# Side-chain swaps in a nanobody modelled against DNA-directed RNA polymerase subunit H

Target, DNA-directed RNA polymerase subunit H: MRWKWLPYHEKLSMAQAKRELKALNIDIEELPLIKISDAVLIDMEERGVRIKVGDIIKISRNSKVAGEGYEYYRRVVL

Starting nanobody (VHH): QVQLQESGGGLVQPGGSLRLSCTASESPTNSRSMGWYRQISGKERELVARIKSSTDRTDYSDSVKGRFTITRDNTKNTVYLQMNSLKRGDTAVYYCNALMRPSSDLVSIWGQGTQVTVSS

Predicted starting complex, target first:
């Protein structure tokens, strides 16, 4: 429970990203951006996740204040 | 912060009806849509019905068209899913979703889900 409210970042395959975004009626071009130099993405690469420009990052967050089930998407850019 | 509370799930016989409700804890800022998704056991979560906040335009999956109706009551921050002519294949956990654009962000919010079981 306590550990579930911390943000969790994952790289989606392009196929999975397209399916999730289509189901939510979100265009990939409207996503907020994250720089490939972002400290979170550098940490993910150090843990063995290969990241490149154009990848989609999904952020999942459970919060005591906001409740559970918050999801965010970012598109990786330079 | 916005939380979604689903209710109305349960056990029903084939051909029966249920009405699901989803209430947002506060009026969502820059709400884009609210809707219902379901997860049939062993499958990915799929769209059931969605209603756009600005226009009340609705979108339904083909499997529920003509049987399910989504409606909204903005005065209560609530969306409803009327489910008629239920089939065993409709058995799933039903999740409420709200898609919001606060500031420059894009946020998808999910409820905890409510079980619908169609069984004789």
């Amino acid at each position: 429970m306590r550990w579930k409210w911390l943000p969790y970042h994952e790289k989606l395959s392009m196929a999975q990203a397209k399916r999730e975004l289509k189901a939510l009626n979100i265009d990939i071009e409207e996503l907020p951006l994250i720089k490939i130099s972002d400290a979170v993405l550098i940490d993910m690469e150090e843990r063995g996740v290969r990241i490149k420009v154009g990848d989609i990052i999904k952020i999942s967050r459970n919060s005591k204040v906001a409740g559970e089930g918050y999801e965010y998407y970012r598109r990786v850019v330079l | 912060q916005v939380q979604l509370q689903e209710s109305g799930g349960g056990l029903v016989q084939p051909g029966g009806s249920l009405r699901l409700s989803c209430t947002a804890s506060e009026s969502p800022t820059n709400s884009r849509s609210m809707g219902w998704y379901r997860q049939i056991s062993g499958k990915e979560r799929e769209l059931v019905a969605r209603i756009k906040s600005s226009t009340d335009r609705t979108d339904y999956s083909d499997s529920v068209k003509g049987r399910f109706t989504i409606t909204r009551d903005n005065t209560k921050n609530t969306v409803y899913l009327q489910m008629n002519s239920l089939k065993r294949g409709d058995t799933a956990v039903y999740y409420c979703n709200a898609l919001m654009r606060p500031s420059s962000d894009l946020v998808s919010i999910w409820g905890q889900g409510t079980q619908v079981t169609v069984s004789s």

Residues are numbered sequentially along each chain, not by an antibody scheme, and belong to the nanobody unless marked as the target's. All structures and outcomes here are computed, and none has been checked by experiment.

The site on the target combines helical residues (R19, A23, L24, E30), loops (N25, I26, P32 and A66 to G69) and a strand (Y70 to R74). In the starting model, CDR3 runs along that strand and also reaches target I26 and E30. CDR1 contributes R32, CDR2 contributes R50, and framework residues, including Y37, E44 and W110, meet the target on either side. Each round applies its swaps to the best design so far and is judged against it.

## Round 1: S108R

With S108R in CDR3, computed binding drops sharply. S108 rests against target E71 and shares a backbone hydrogen bond with it, whereas the arginine variant cannot be placed reliably on the target. A positive charge beside a glutamate looks attractive, but this close backbone pairing probably leaves little room for a long side chain.

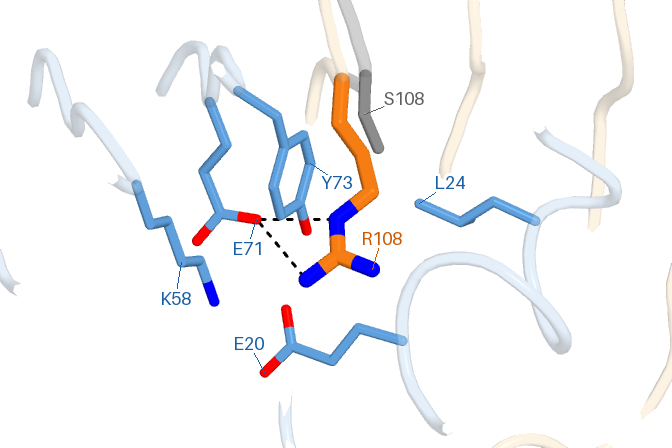
S108R near target L24, K58, E71 and Y73, with the old side chain gray, the new one orange and target residues blue. Throughout, dashed lines are the polar contacts of just the one model drawn; the text follows the consensus of the predictions, so the two can differ.

## Round 2: D105L/S108N/I109T

The CDR3 combination D105L/S108N/I109T is predicted to bind far more weakly. Originally, D105 forms a salt bridge with target R74 and lies against target Y72, while I109 leans on target Y70. The swaps remove that charge, enlarge position 108 and make position 109 more polar. The resulting binding mode is uncertain, and any of the three could be responsible.

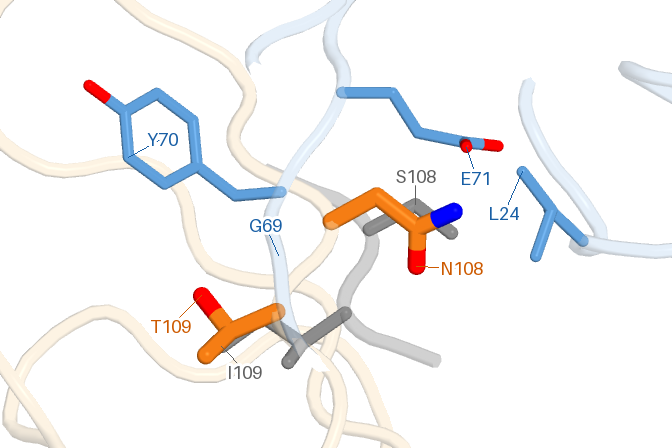
S108N and I109T beside target L24, G69, Y70 and E71.

## Round 3: R50Y/R101S/L106G

Predicted affinity decreases steeply with R50Y/R101S/L106G. In the starting design, R50 hydrogen-bonds to the backbone of target A23, R101 pairs with target E30, and L106 covers target I26 and P32. The variant has no dependable placement. Losing two arginines and a hydrophobic side chain together plausibly strips away too much, though their shares cannot be separated.

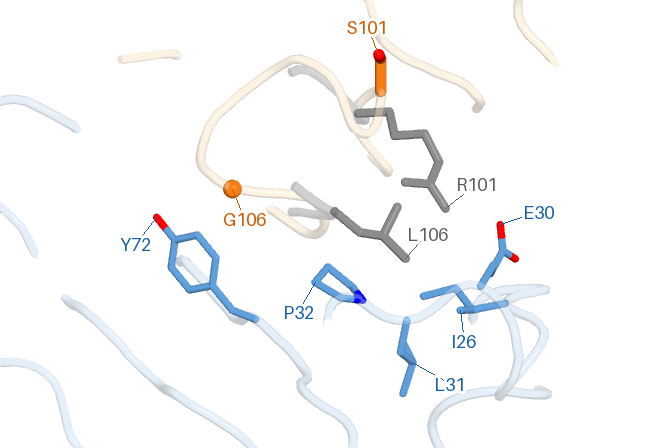
L106G and R101S, laid onto the earlier design's pose, near target I26, E30, P32 and Y72.

## Round 4: S108A

S108A is predicted to bind more tightly and becomes the best design so far. Alanine keeps the backbone hydrogen bond to target E71, and its packing partner is now target L24. Framework R45 also gains a salt bridge with target E71. A small nonpolar group seems to suit the neighbouring leucine better than a hydroxyl does, and dropping the hydroxyl may leave the glutamate freer to meet R45.

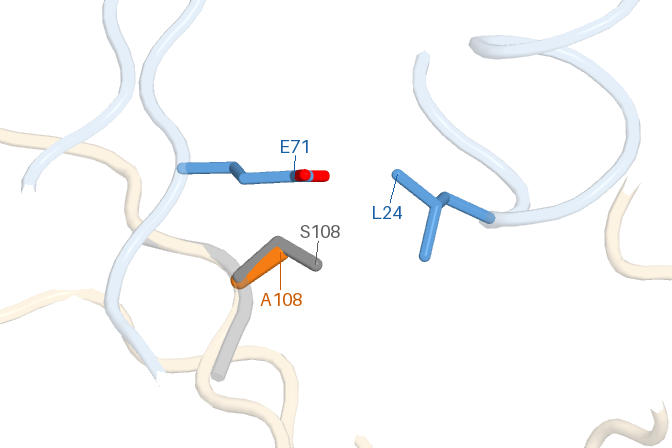
S108A beside target L24 and E71.

## Round 5: S104G

Computed binding goes down with S104G in CDR3. The serine only grazes target P32, and the glycine makes no lasting contact. Further away, framework Q112 shifts its packing from target E68 to G67. These small changes do not clearly explain the loss.

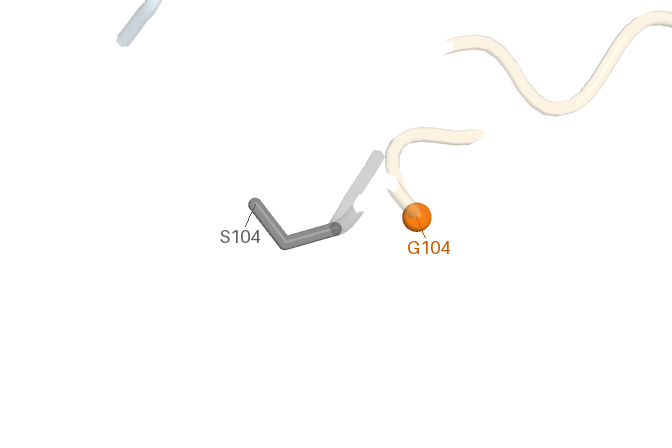
S104G, with no target residue close enough to be drawn.

## Round 6: R32Y

R32Y in CDR1 is predicted to be very harmful. R32 does two jobs, donating a hydrogen bond to the backbone of target N25 and forming a salt bridge with target E30. With tyrosine, the model settles on no convincing complex. A rigid, neutral ring presumably cannot replace the arginine's reach and charge.

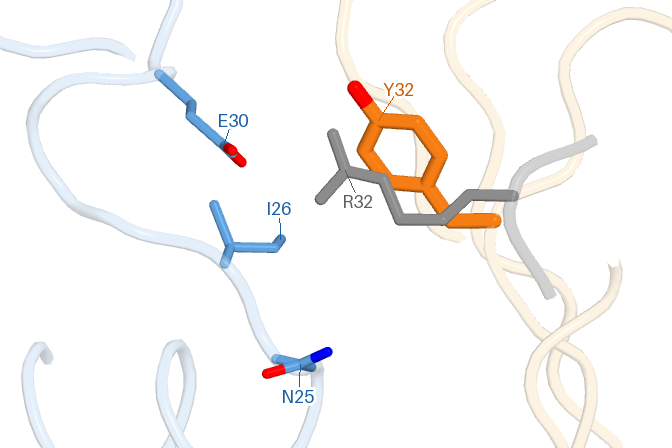
R32Y near target N25, I26 and E30.

## Round 7: N97E

N97E, at the base of CDR3, brings a large decrease in predicted affinity. The asparagine just brushes target L24, while the longer glutamate presses against it. The closer contact probably carries a cost, since a carboxylate against a leucine gives up water without gaining a charged partner.

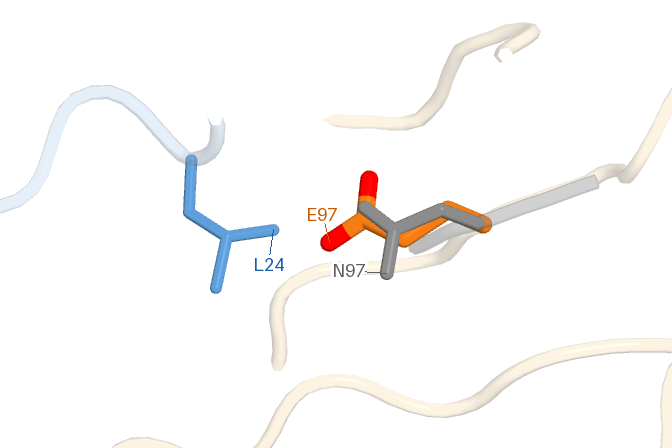
N97E beside target L24.

## Round 8: L99I/S104G

Together, L99I/S104G are predicted to be harmless but no help, so neither is kept. L99 contacts target I26, and isoleucine reaches target L24 as well. Y37 also gains contact with that leucine, while A108 loses it, and G104 again gives up the serine's light touch on target P32. Since S104G alone lowers computed binding, L99I may be compensating.

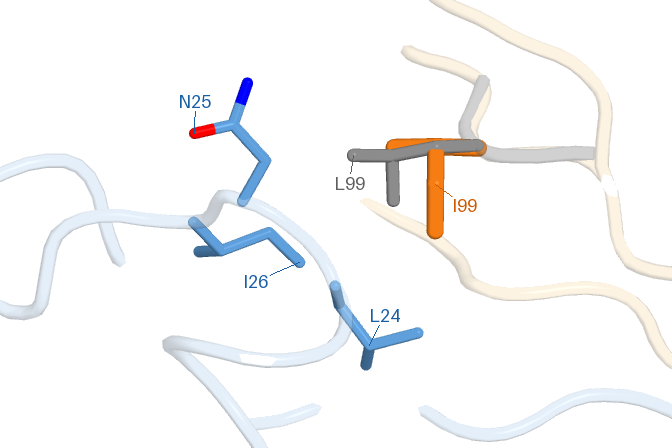
L99I near target L24, N25 and I26.

## Round 9: R32L

Computed binding falls a long way with R32L. Leucine holds no consistent contact with the target, so both the hydrogen bond to target N25 and the salt bridge to target E30 disappear. Taken with R32Y, this suggests that the position needs a charged hydrogen-bond donor, for which neither aromatic nor aliphatic bulk substitutes.

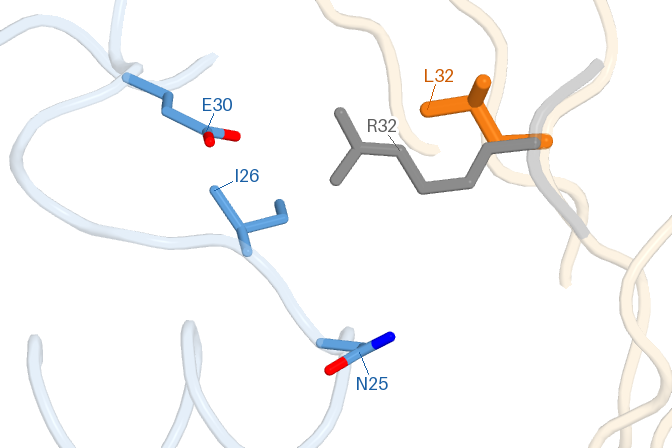
R32L near target N25, I26 and E30.

## Round 10: A108R/I109Y

The pair A108R/I109Y is predicted to bind much more weakly. A108 normally fits against target L24 while pairing with the backbone of target E71, and I109 rests on target Y70. With both enlarged, the nanobody's position becomes unclear. Round 1 makes the arginine a likely cause, leaving the tyrosine's own effect unknown.

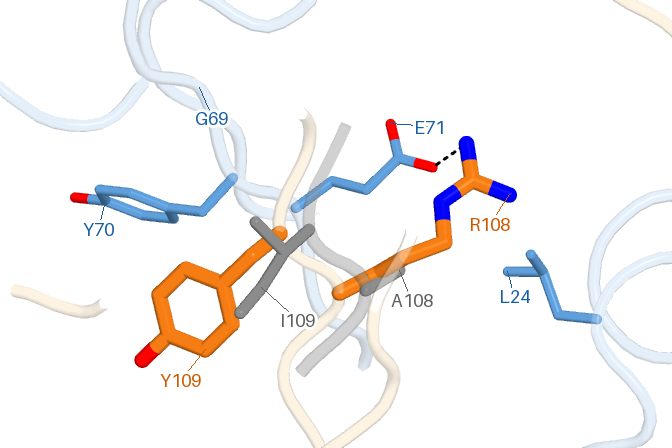
A108R and I109Y beside target L24, G69, Y70 and E71.

## Round 11: R57K/L106I

Predicted affinity increases with R57K/L106I, and both swaps join S108A in the best design so far. Position 57 in CDR2 has no persistent target contact with either side chain. At 106, leucine meets target I26, and isoleucine adds target E30, although D105 loses its packing on target Y72. The branched isoleucine may fit this surface better, but neither swap is tested alone.

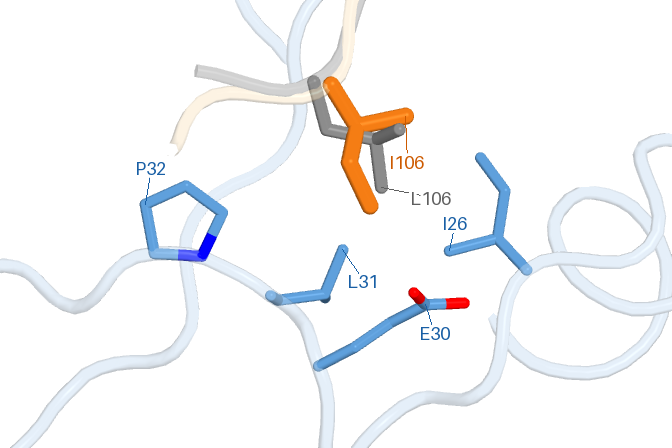
L106I near target I26, E30, L31 and P32.

## Round 12: S103D/V107I

S103D/V107I leaves computed binding essentially unchanged and is not carried forward. Position 103 stays off the target as either serine or aspartate. At 107, isoleucine lies against target Y70 and Y72 just as valine does, so the aromatic surface appears to accept the extra carbon without rewarding it.

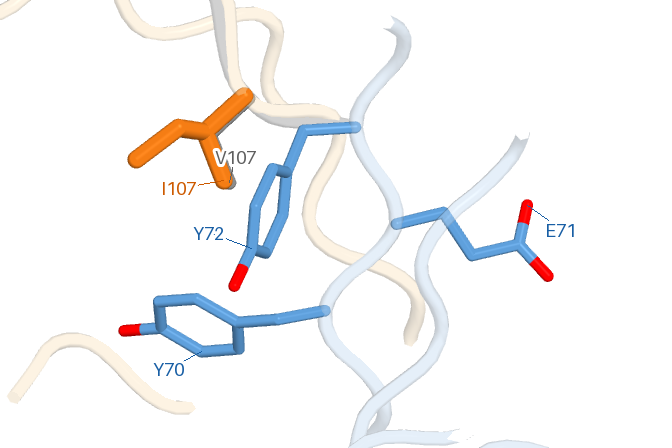
V107I beside target Y70, E71 and Y72.

## Round 13: D105V/I109V

With D105V/I109V, the nanobody is predicted to bind more weakly. V105 trades the salt bridge with target R74 for packing on target Y72. The smaller V109 still touches target Y70, and Y37 picks up target L24. The lost charge pair is the likeliest explanation, though the shorter side chain at 109 may contribute.

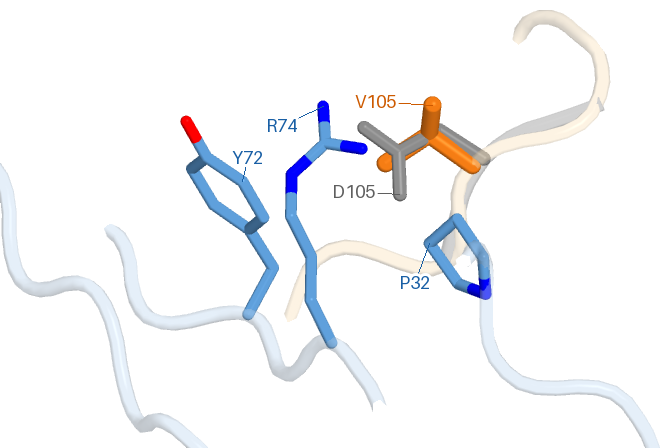
D105V near target P32, Y72 and R74.

## Round 14: L99Y/I106T

L99Y/I106T is predicted to be strongly harmful. L99 and I106 both lie against target I26, with I106 also touching target E30, and no trustworthy arrangement emerges once they are replaced. A bulky ring at 99 may crowd this hydrophobic cluster, while a small polar threonine at 106 may leave it underfilled.

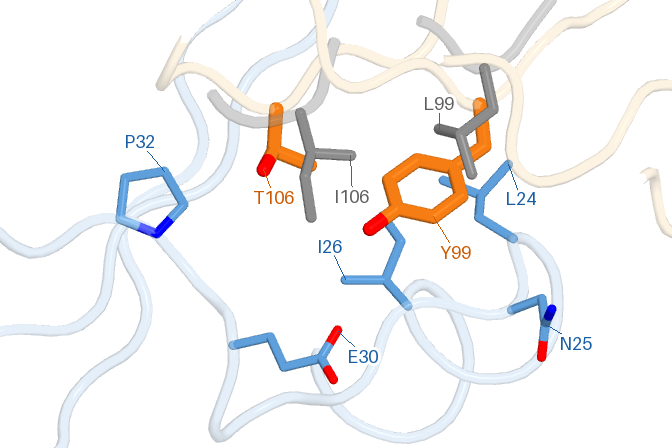
I106T and L99Y around target L24, I26, E30 and P32.

## Round 15: R32Y/L99I/A108K

Computed binding goes down heavily with R32Y/L99I/A108K, and the model cannot place the variant with any certainty. The swaps remove the arginine that engages target N25 and E30, reshape the contact with target I26, and put a long charged chain beside target L24 and E71. R32Y is damaging alone in round 6, and lysine probably shares arginine's poor fit at 108, so little can be inferred about L99I.

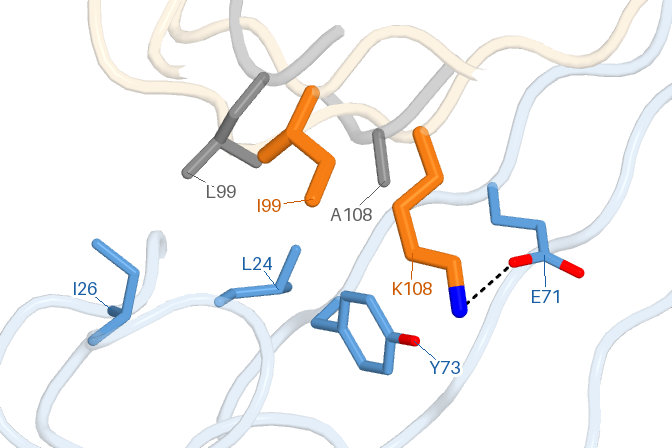
A108K and L99I near target L24, I26, E71 and Y73.

## Round 16: V107I

On its own, V107I makes no appreciable difference to predicted affinity and is not adopted. Both side chains sit against target Y70 and Y72. As in round 12, either branched hydrophobic residue seems adequate for these rings.

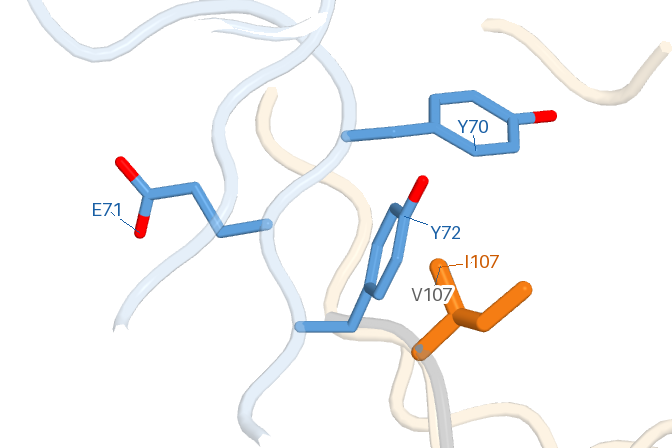
V107I beside target Y70, E71 and Y72.

## Round 17: R101Y/D105E/I106L

Predicted affinity decreases with R101Y/D105E/I106L. Y101 hardly reaches target E30, where arginine makes a salt bridge, and L106 keeps target I26 but also lets go of E30. E105 preserves the salt bridge to target R74, and Y37 and L99 gain contact with target L24. The weakened hold on target E30 probably outweighs those gains, although the swaps are not separated.

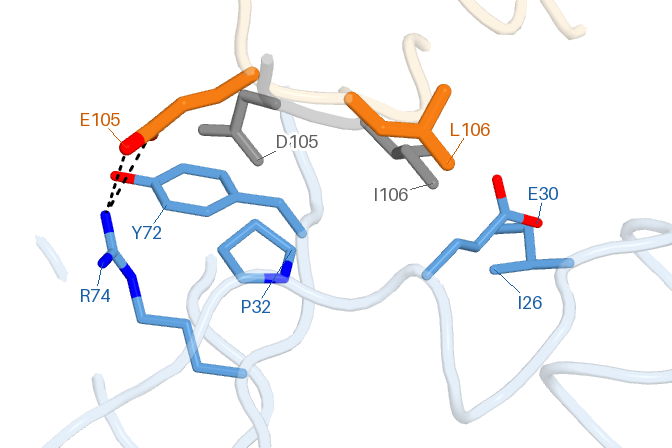
I106L and D105E near target I26, E30, P32, Y72 and R74.

## Round 18: P102F/S104G/V107I

Computed binding goes up with P102F/S104G/V107I, and all three CDR3 swaps enter the best design so far. Their own contacts hardly change: 102 stays off the target, 104 skims target P32, and 107 remains on target Y70 and Y72. Elsewhere, Y37 and L99 gain packing on target L24, while R45 comes near the like charge of target K58.

Replacing a proline and adding a glycine may let the loop settle differently. The L24 contacts are not a sufficient explanation, since they also appear in round 17. S104G and V107I bring no predicted gain singly and P102F is never tried alone, so the credit belongs to the combination.

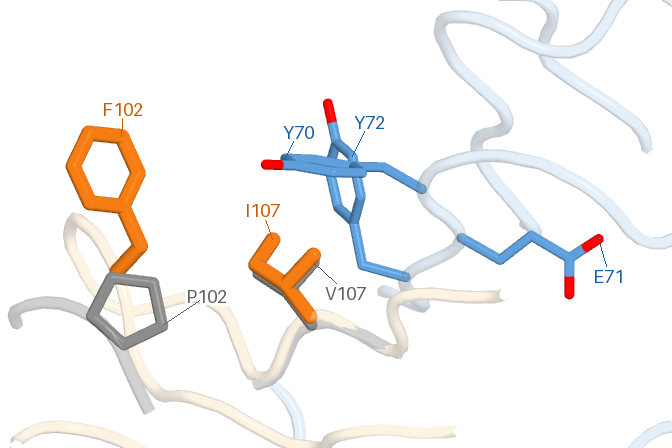
V107I and P102F, with target Y70, E71 and Y72.

## Round 19: S54A

S54A in CDR2 is predicted to be harmless, with no benefit, and is not kept. Neither serine nor alanine engages the target. R45 moves away from target K58, but easing that possible repulsion brings no evident gain.

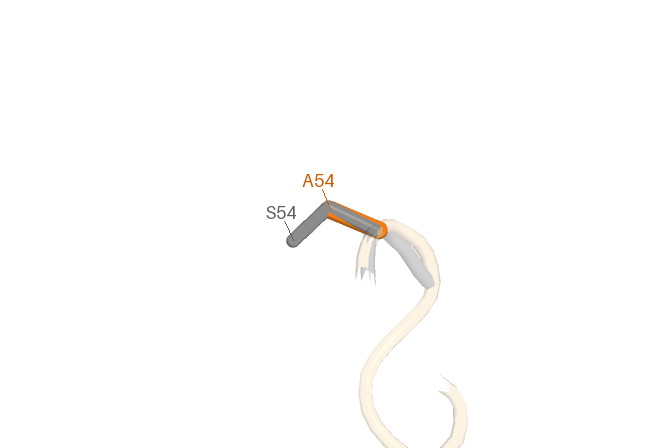
S54A, with no target residue near enough to be drawn.

## The final design

The best design overall comes from round 18 and carries R57K/P102F/S104G/L106I/V107I/S108A. It is predicted to bind far more tightly than the starting nanobody, and its interface is modelled with confidence.

Final sequence: QVQLQESGGGLVQPGGSLRLSCTASESPTNSRSMGWYRQISGKERELVARIKSSTDKTDYSDSVKGRFTITRDNTKNTVYLQMNSLKRGDTAVYYCNALMRFSGDIIAIWGQGTQVTVSS

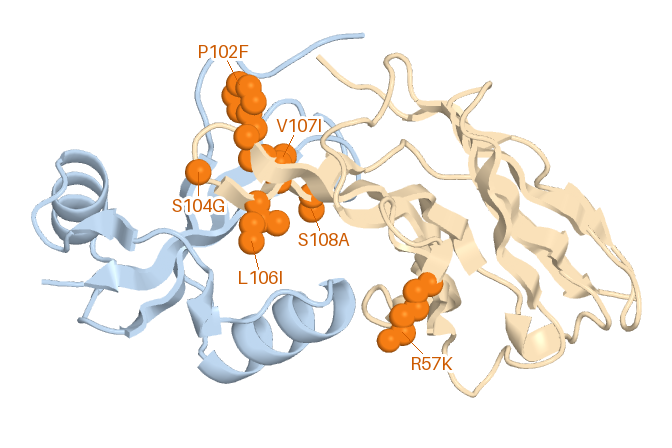
The whole final complex, with the target pale blue, the nanobody pale orange and side chains that differ from the start as orange spheres.

## What this target wants from a binder

The predictions favor a hydrophobic core over target L24 and I26, supplied by Y37, L99, I106, A108 and W110. Medium-sized aliphatic residues suit 99 and 106. Position 108 does best with alanine, small and nonpolar, where CDR3 pairs with the backbone of target E71. Along the strand, valine or isoleucine at 107 and isoleucine at 109 cover the target's tyrosines.

Around this core, the predictions favor complementary charges. The clearest case is R32, which serves target N25 and E30. Arginine at 101 for target E30 and an acid at 105 for target R74 also seem valuable, on evidence from combined swaps only. E44 and R45 pair with target R19 and E71, and W110 hydrogen-bonds to target G69 and E71, but these framework positions are never varied.

The changes to avoid, on these predictions, are long charged side chains at 108, glutamate at 97 against target L24, and tyrosine or leucine in place of R32. Combinations that shrink 106 to glycine or threonine also fare badly. Positions with little direct contact, such as 102 and 104, are best judged together with their neighbours, since the same swap can appear in both a predicted loss and a predicted gain.